A Helical Minibinder Against a Clostridiaceae Transcriptional Regulatory Protein

Our target is a transcriptional regulatory protein from Clostridiaceae, and the sequence shown may be just one domain of it. Proteins of this kind help control which genes are switched on.

The target's sequence: MSFMTTAKKLKAYRCLRGAKQEDIARLIGVSLNTYNFKENGKKSFTLNEAKIISDFFDTTIDELFFKRNGQL

The site combines helix residues K8, K9, K11, A12, Y13, C15, L16, F57 and E63 with loop residues M1, S2, F3, M4, D58 and G70. It is largely greasy, with lysines along one side and acids at D58 and E63.

The binder is a 74-residue minibinder, and this is its starting sequence: MEGYSPEERKKILKKISIIKSKLVDEVLAIFLKLNEASNLAIEKGASDEIIAKLEKAKNFQRASLKELQKLPSQ

A model of the two together, with the target as the first chain:
Amino acid sequence: MSFMTTAKKLKAYRCLRGAKQEDIARLIGVSLNTYNFKENGKKSFTLNEAKIISDFFDTTIDELFFKRNGQL
Amino acid sequence: MEGYSPEERKKILKKISIIKSKLVDEVLAIFLKLNEASNLAIEKGASDEIIAKLEKAKNFQRASLKELQKLPSQ
Repeated sequence: MSFMTTAKKLKAYRCLRGAKQEDIARLIGVSLNTYNFKENGKKSFTLNEAKIISDFFDTTIDELFFKRNGQL
Repeated sequence: MEGYSPEERKKILKKISIIKSKLVDEVLAIFLKLNEASNLAIEKGASDEIIAKLEKAKNFQRASLKELQKLPSQ
């Protein structure tokens, strides 16, 4: 793949922090299974959830959820 | 940004911001591959030296990301 998907970015930032999926699930108030579906792109995040996660990772909603750098 | 008009400076900063976004993505991708390699090395019982080198490489990527995120954004 020639670009980072949101799913891969979420995993990368989470792993950079040494956090487990259950830590992020707790942070945004969803079950582990629900977070797993959201991280893997099977369910969408609400705007509030996206803000909380972006703040936790010290980045922006735009960078994490919306910017997709084009294929080379 | 001496010698550039306000409009020229805006265009230069926007171009830097686009490059920044691409570089951040590349660092994150490299980090994921290093993380996969580190997990495999641990699972397969690789030497402490190999695991330490992979962890060092991961730390270089953390540092690179930190510096990249100081660049201007759109």

Two of its helices face the target. On the first, L28, F31 and L32 cover A12, Y13, C15, L16 and the lysines K8 and K11, while D25 forms a salt bridge with K9. On the second, R62 reaches L16 and Q69 hydrogen-bonds to Y13. Every structure and every outcome here is computed, not measured, and any of them may be mistaken. In each round, edits are made to the working design, meaning the best so far.

The first round makes two edits in the binder's first helix, A29G and F31M. Were the binder to take on both, the predicted result would be a large loss of binding, so the starting design stays. F31 sits against target residues C15 and L16; M31 keeps only L16. Residue 29 grazes M4 before and after. Losing the aromatic ring may matter, but the two edits can't be separated here.

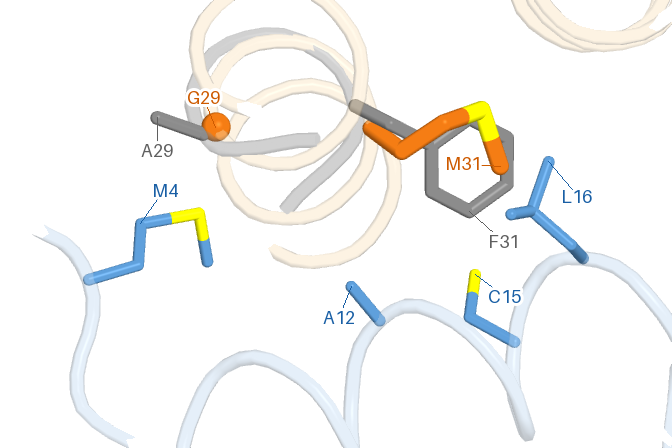
Close-up of F31M and A29G, with the old side chains in gray, the new ones in orange and target residues M4, A12, C15 and L16 in blue. These views use one predicted model apiece and draw its polar contacts as dashes; a bond that most other predictions lack is treated as absent in the text.

Next comes F31L, alone. The binder is likely far looser than the working design, by the model's reckoning, and the edit is dropped. F31 rests on C15 and L16, whereas the model can't place L31 reliably. Leucine is greasy too, but smaller and without a ring, so my inference is that this patch favors a large aromatic side chain.

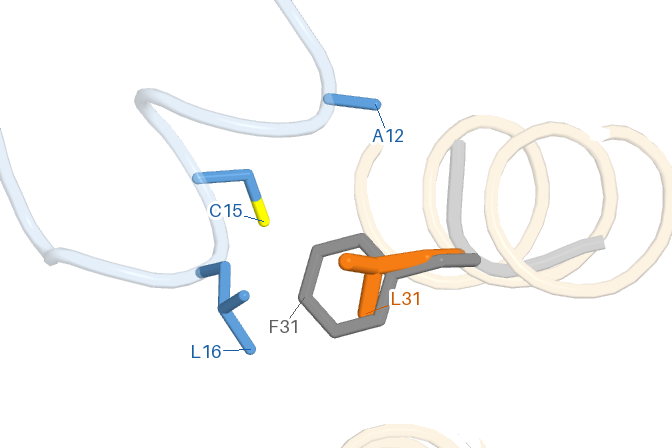
Close-up of F31L, with target residues A12, C15 and L16.

The following round pairs S21G, in the first helix, with R62L, in the second. Together they seem to hurt binding badly, according to the prediction, and the working design is unchanged. S21 uses its backbone to hydrogen-bond with the target's N69. R62 lies against L16, and its side chain hydrogen-bonds to that residue's backbone. Neither replacement gets a dependable placement. Leucine can't make R62's hydrogen bond, which may be part of the cost, but the pair leaves the blame shared.

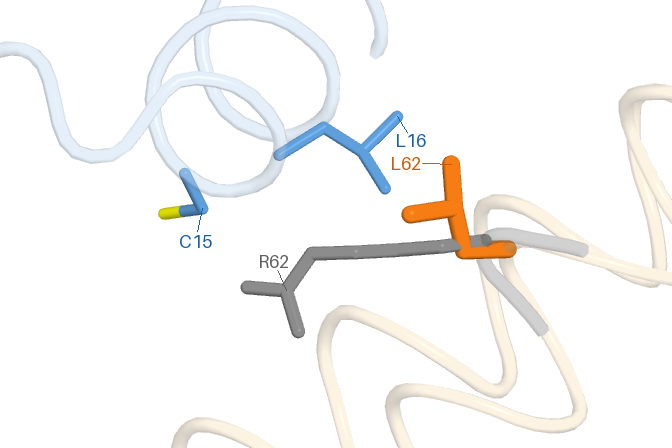
Close-up of R62L, with target residues C15 and L16.

Now position 62 by itself, with R62N. Versus the working design, this variant is predicted to bind worse, and R62 stays. N62 still touches L16 but no longer hydrogen-bonds to its backbone. Asparagine is polar, but shorter and uncharged, so the likely reason is that it can't replace arginine's reach.

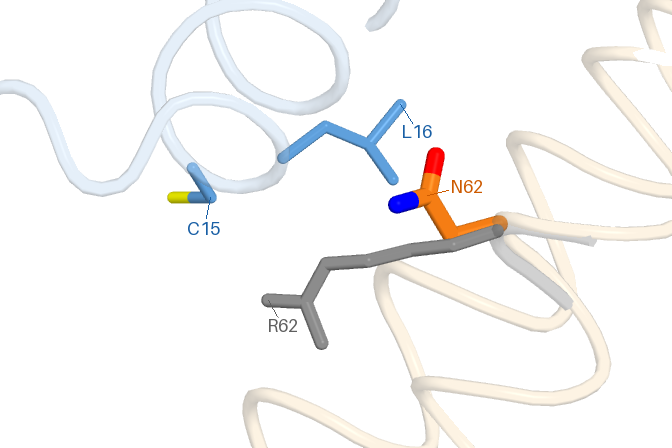
Close-up of R62N, with target residues C15 and L16.

The next edit is E26L, in the first helix. Were the binder to take it on, the predicted result would be an improvement in binding, so it joins the working design. E26 has no steady contact with the target, while L26 settles against M1. Trading a charge for a greasy side chain plausibly suits a greasy neighbor like methionine.

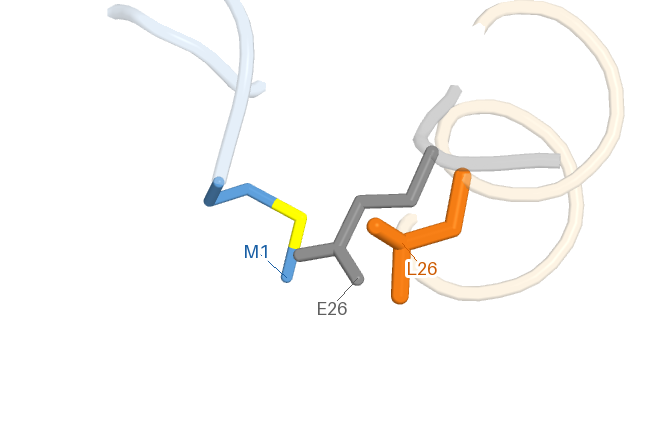
Close-up of E26L, with target residue M1.

Two first-helix edits follow, V24L and F31L. The binder is likely far looser than the working design, again a prediction, and neither edit is kept. V24 only brushes Y13 and E63, and F31 covers C15 and L16; the model is unsure where either new leucine goes. F31L has already been predicted to do great harm alone, so it may account for much of this. What V24L adds can't be told.

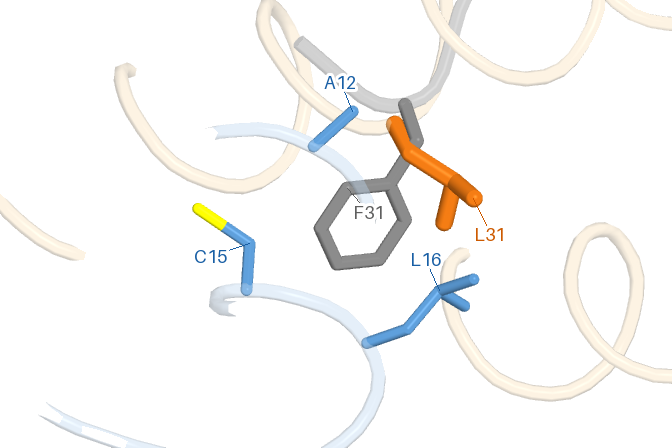
Close-up of F31L, here made together with V24L, with target residues A12, C15 and L16.

This round joins K22F, in the first helix, to K53A, in the second. The pair seems to help binding, in the model's view, and both edits go into the working design. K22 has only a slight touch on M1, but F22 lies against F3. Nearby, D25 gains contact with S2 and a hydrogen bond to F3's backbone, and L28 reaches M4. Residue 53 has no steady target contact either way. An aromatic ring beside F3 is a reasonable explanation, though K53A hasn't been tested apart.

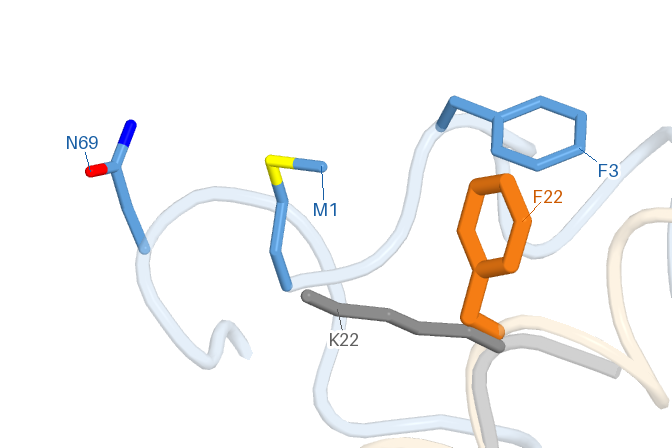
Close-up of K22F, with target residues M1, F3 and N69.

A29E and L32Y come next, both in the first helix. Versus the working design, the double variant is predicted to bind far worse, and it is set aside. A29 nestles against M4; E29 instead forms a salt bridge with K8. L32 covers K8, K11 and A12, and Y32 keeps the lysines but loses A12. The new charge pair evidently doesn't make up for what is lost, perhaps because greasy contacts with M4 and A12 go missing. Which edit costs more is unknown.

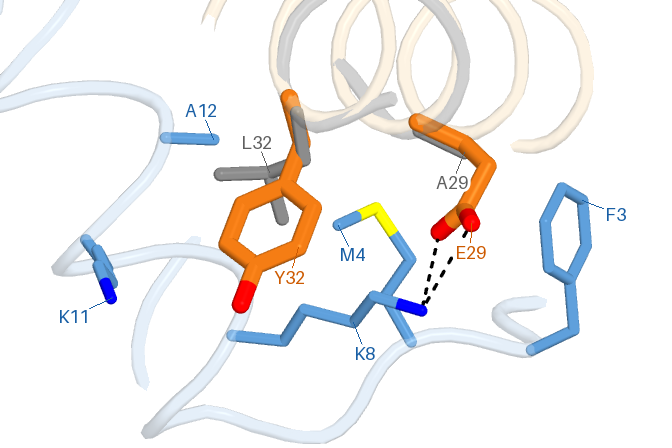
Close-up of L32Y and A29E, with target residues F3, M4, K8, K11 and A12.

We move to the second helix for L65F. Were the binder to take on this edit, the predicted result would be a loss of binding, so L65 remains. L65 touches L16, and F65 touches both L16 and Y13. On contacts alone it looks like a gain, so they don't explain the result. The larger ring may simply be too bulky here, but that is a guess.

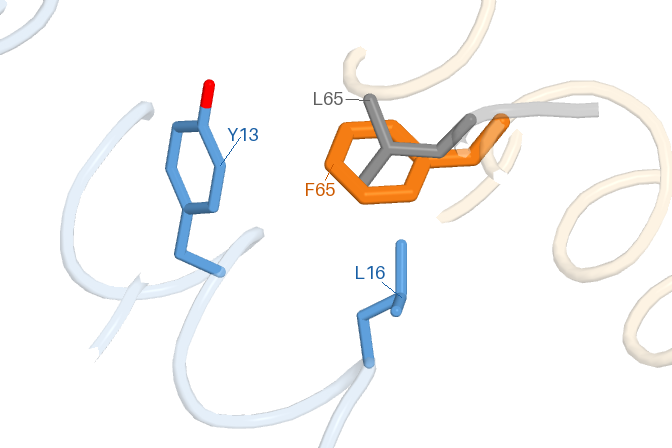
Close-up of L65F, with target residues Y13 and L16.

Back on the first helix, the edits are L28R and A29L. The binder is likely far looser than the working design, as predicted, and both are discarded. L28 covers M4, A12 and Y13, with A29 beside it on M4. Neither new side chain is placed with confidence. Putting a charge where leucine meets greasy residues is a plausible problem, but A29L could share the fault.

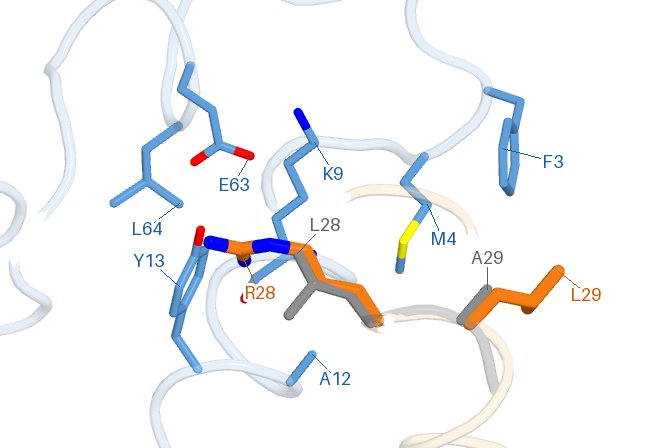
Close-up of L28R and A29L, the variant laid onto the earlier design's pose, with target residues F3, M4, K9, A12, Y13, E63 and L64.

On the second helix we take R62Y with L65D. Together they seem to hurt binding badly, by the model's estimate, and the working design holds. R62 supplies its hydrogen bond to L16's backbone, and L65 meets the same leucine. Both replacements are left without a trustworthy position. An acid facing greasy L16 is a likely mismatch, though the round can't divide the damage.

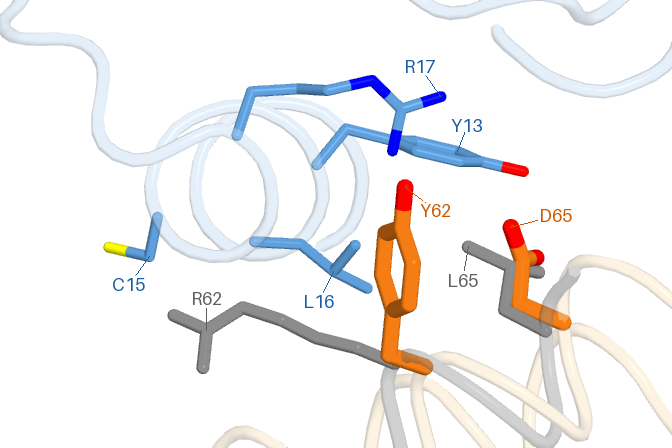
Close-up of R62Y and L65D, with target residues Y13, C15, L16 and R17.

The next pair is D25Y, in the first helix, and Q69V, in the second. Versus the working design, it is predicted to bind far worse, and neither edit is carried forward. D25 is busy: a salt bridge with K9, hydrogen bonds to S2 and to F3's backbone, and contact with both residues, despite sitting near the like-charged E63. Q69 only skims Y13 and D58. The model can't settle either new residue. Tyrosine lacks the charge to pair with K9, a probable part of the loss, with Q69V's share unknown.

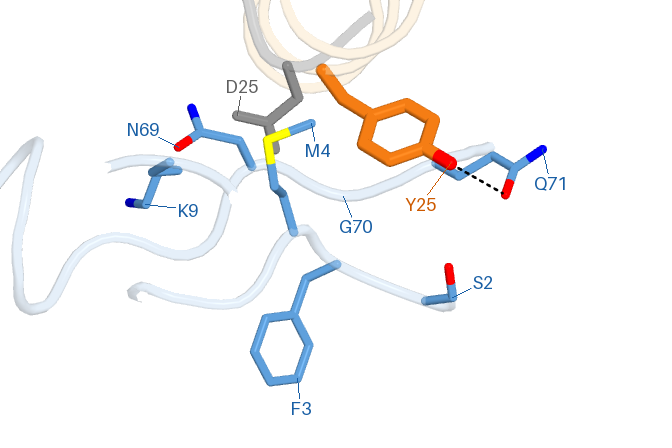
Close-up of D25Y, with target residues S2, F3, M4, K9, N69, G70 and Q71.

V24I and N35H are the next edits, both in the first helix. Were the binder to take on both, the predicted result would be an improvement in binding, so they enter the working design. I24 brushes Y13 and E63 just as V24 does. N35 has a marginal touch on C15, which H35 turns into a fuller contact. The larger, aromatic histidine may be what helps, but the edits were never separated.

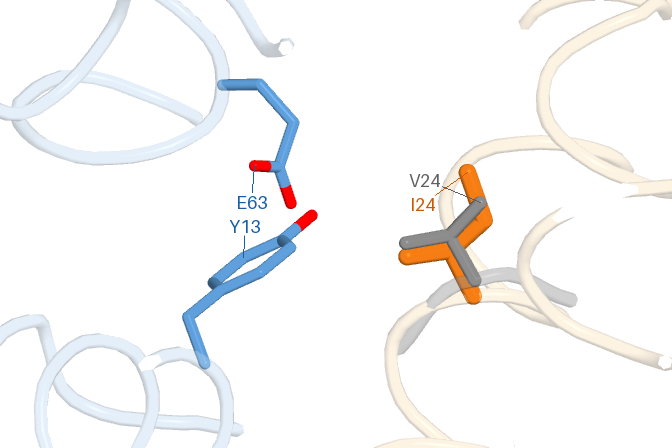
Close-up of V24I, with target residues Y13 and E63.

Position 24 returns with I24K. The binder is likely looser than the working design, the model predicts, and I24 stays. K24 forms a salt bridge with E63, where isoleucine has only light contact with E63 and Y13. The opposite charges look favorable, so the contacts don't account for this result.

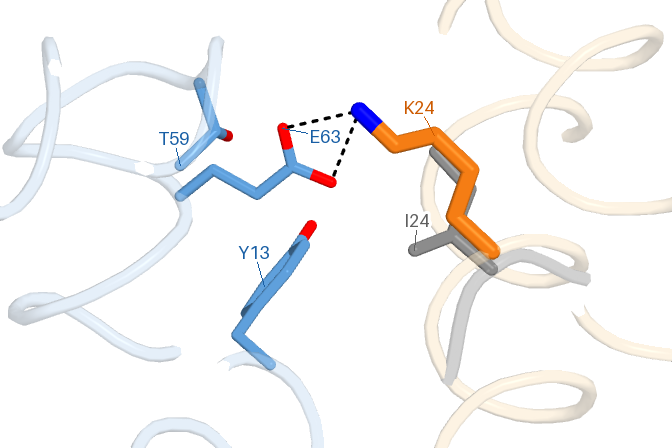
Close-up of I24K, with target residues Y13, T59 and E63.

Now E36D, in the first helix, and Q69K, in the second. The pair seems not to matter for binding, by prediction, and the working design is kept. D36 makes a faint touch on K11 where E36 has no steady contact. K69 sits against Y13 and hydrogen-bonds to D58's backbone, where Q69 only skims Y13, F57 and D58. Why these extra contacts bring no gain isn't clear.

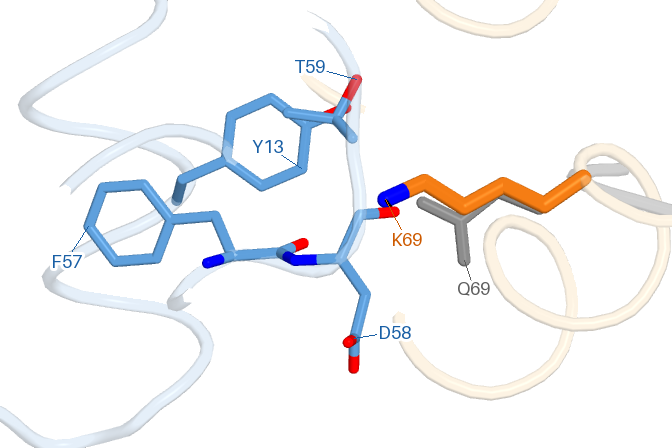
Close-up of Q69K, with target residues Y13, F57, D58 and T59.

Next is S21W, in the first helix. Versus the working design, it is predicted to bind about equally well, so S21 stays. By now S21 has no steady target contact; W21 lies against E63, while D25 loses its contact with M4. The gain and the loss may roughly cancel.

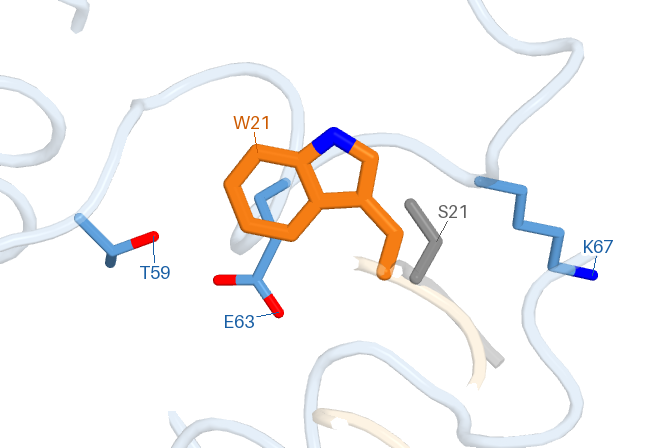
Close-up of S21W, with target residues T59, E63 and K67.

Then L26R, on the first helix. Were the binder to take it on, the predicted result would be a loss of binding, so L26 is kept. L26 now rests on F3. R26 shifts to M1 and hydrogen-bonds to S2's backbone. F22 gains L72, and D25 trades its hydrogen bond to S2 for one to M4's backbone. Probably a greasy side chain suits F3 better than a charged one does, even one with a new hydrogen bond.

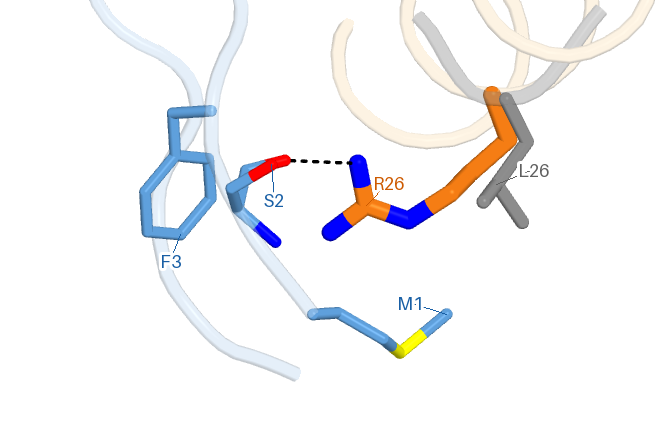
Close-up of L26R, with target residues M1, S2 and F3.

That was the last round. The overall best is the working design carrying E26L, K22F, K53A, V24I and N35H, predicted to bind far better than the start.

Its full sequence: MEGYSPEERKKILKKISIIKSFLIDLVLAIFLKLHEASNLAIEKGASDEIIAALEKAKNFQRASLKELQKLPSQ

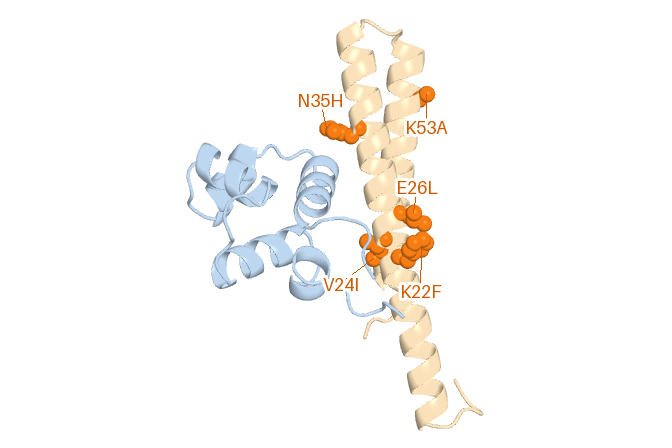
The whole final complex, with the target in pale blue, the binder in pale orange and the side chains that differ from the start as orange spheres.

So what does this target want? The predictions favor a greasy first helix with one well-placed acid. Position 31 wants phenylalanine on C15 and L16; leucine alone is predicted to be much worse, and methionine fares badly in company. Position 26 wants a greasy leucine near M1 and F3, since both glutamate and arginine are predicted to be weaker. Phenylalanine at 22 and histidine at 35 look promising, though each arrived with a partner. Leucines at 28 and 32 and the small alanine at 29 look worth keeping, with less certainty, because their replacements were only tried in pairs. The same doubt applies to D25, the acid that faces K9.

On the second helix, the predictions favor arginine at 62, for its hydrogen bond to L16's backbone, and leucine at 65, where phenylalanine is predicted to be weaker. Positions 21 and 69 look more tolerant, at least of S21W and of Q69K alongside E36D. The main things to avoid are charges against the greasy patch and smaller side chains at 31. Nor should a new contact be trusted by itself: I24K gains a salt bridge and L65F gains a neighbor, yet both are predicted to bind worse.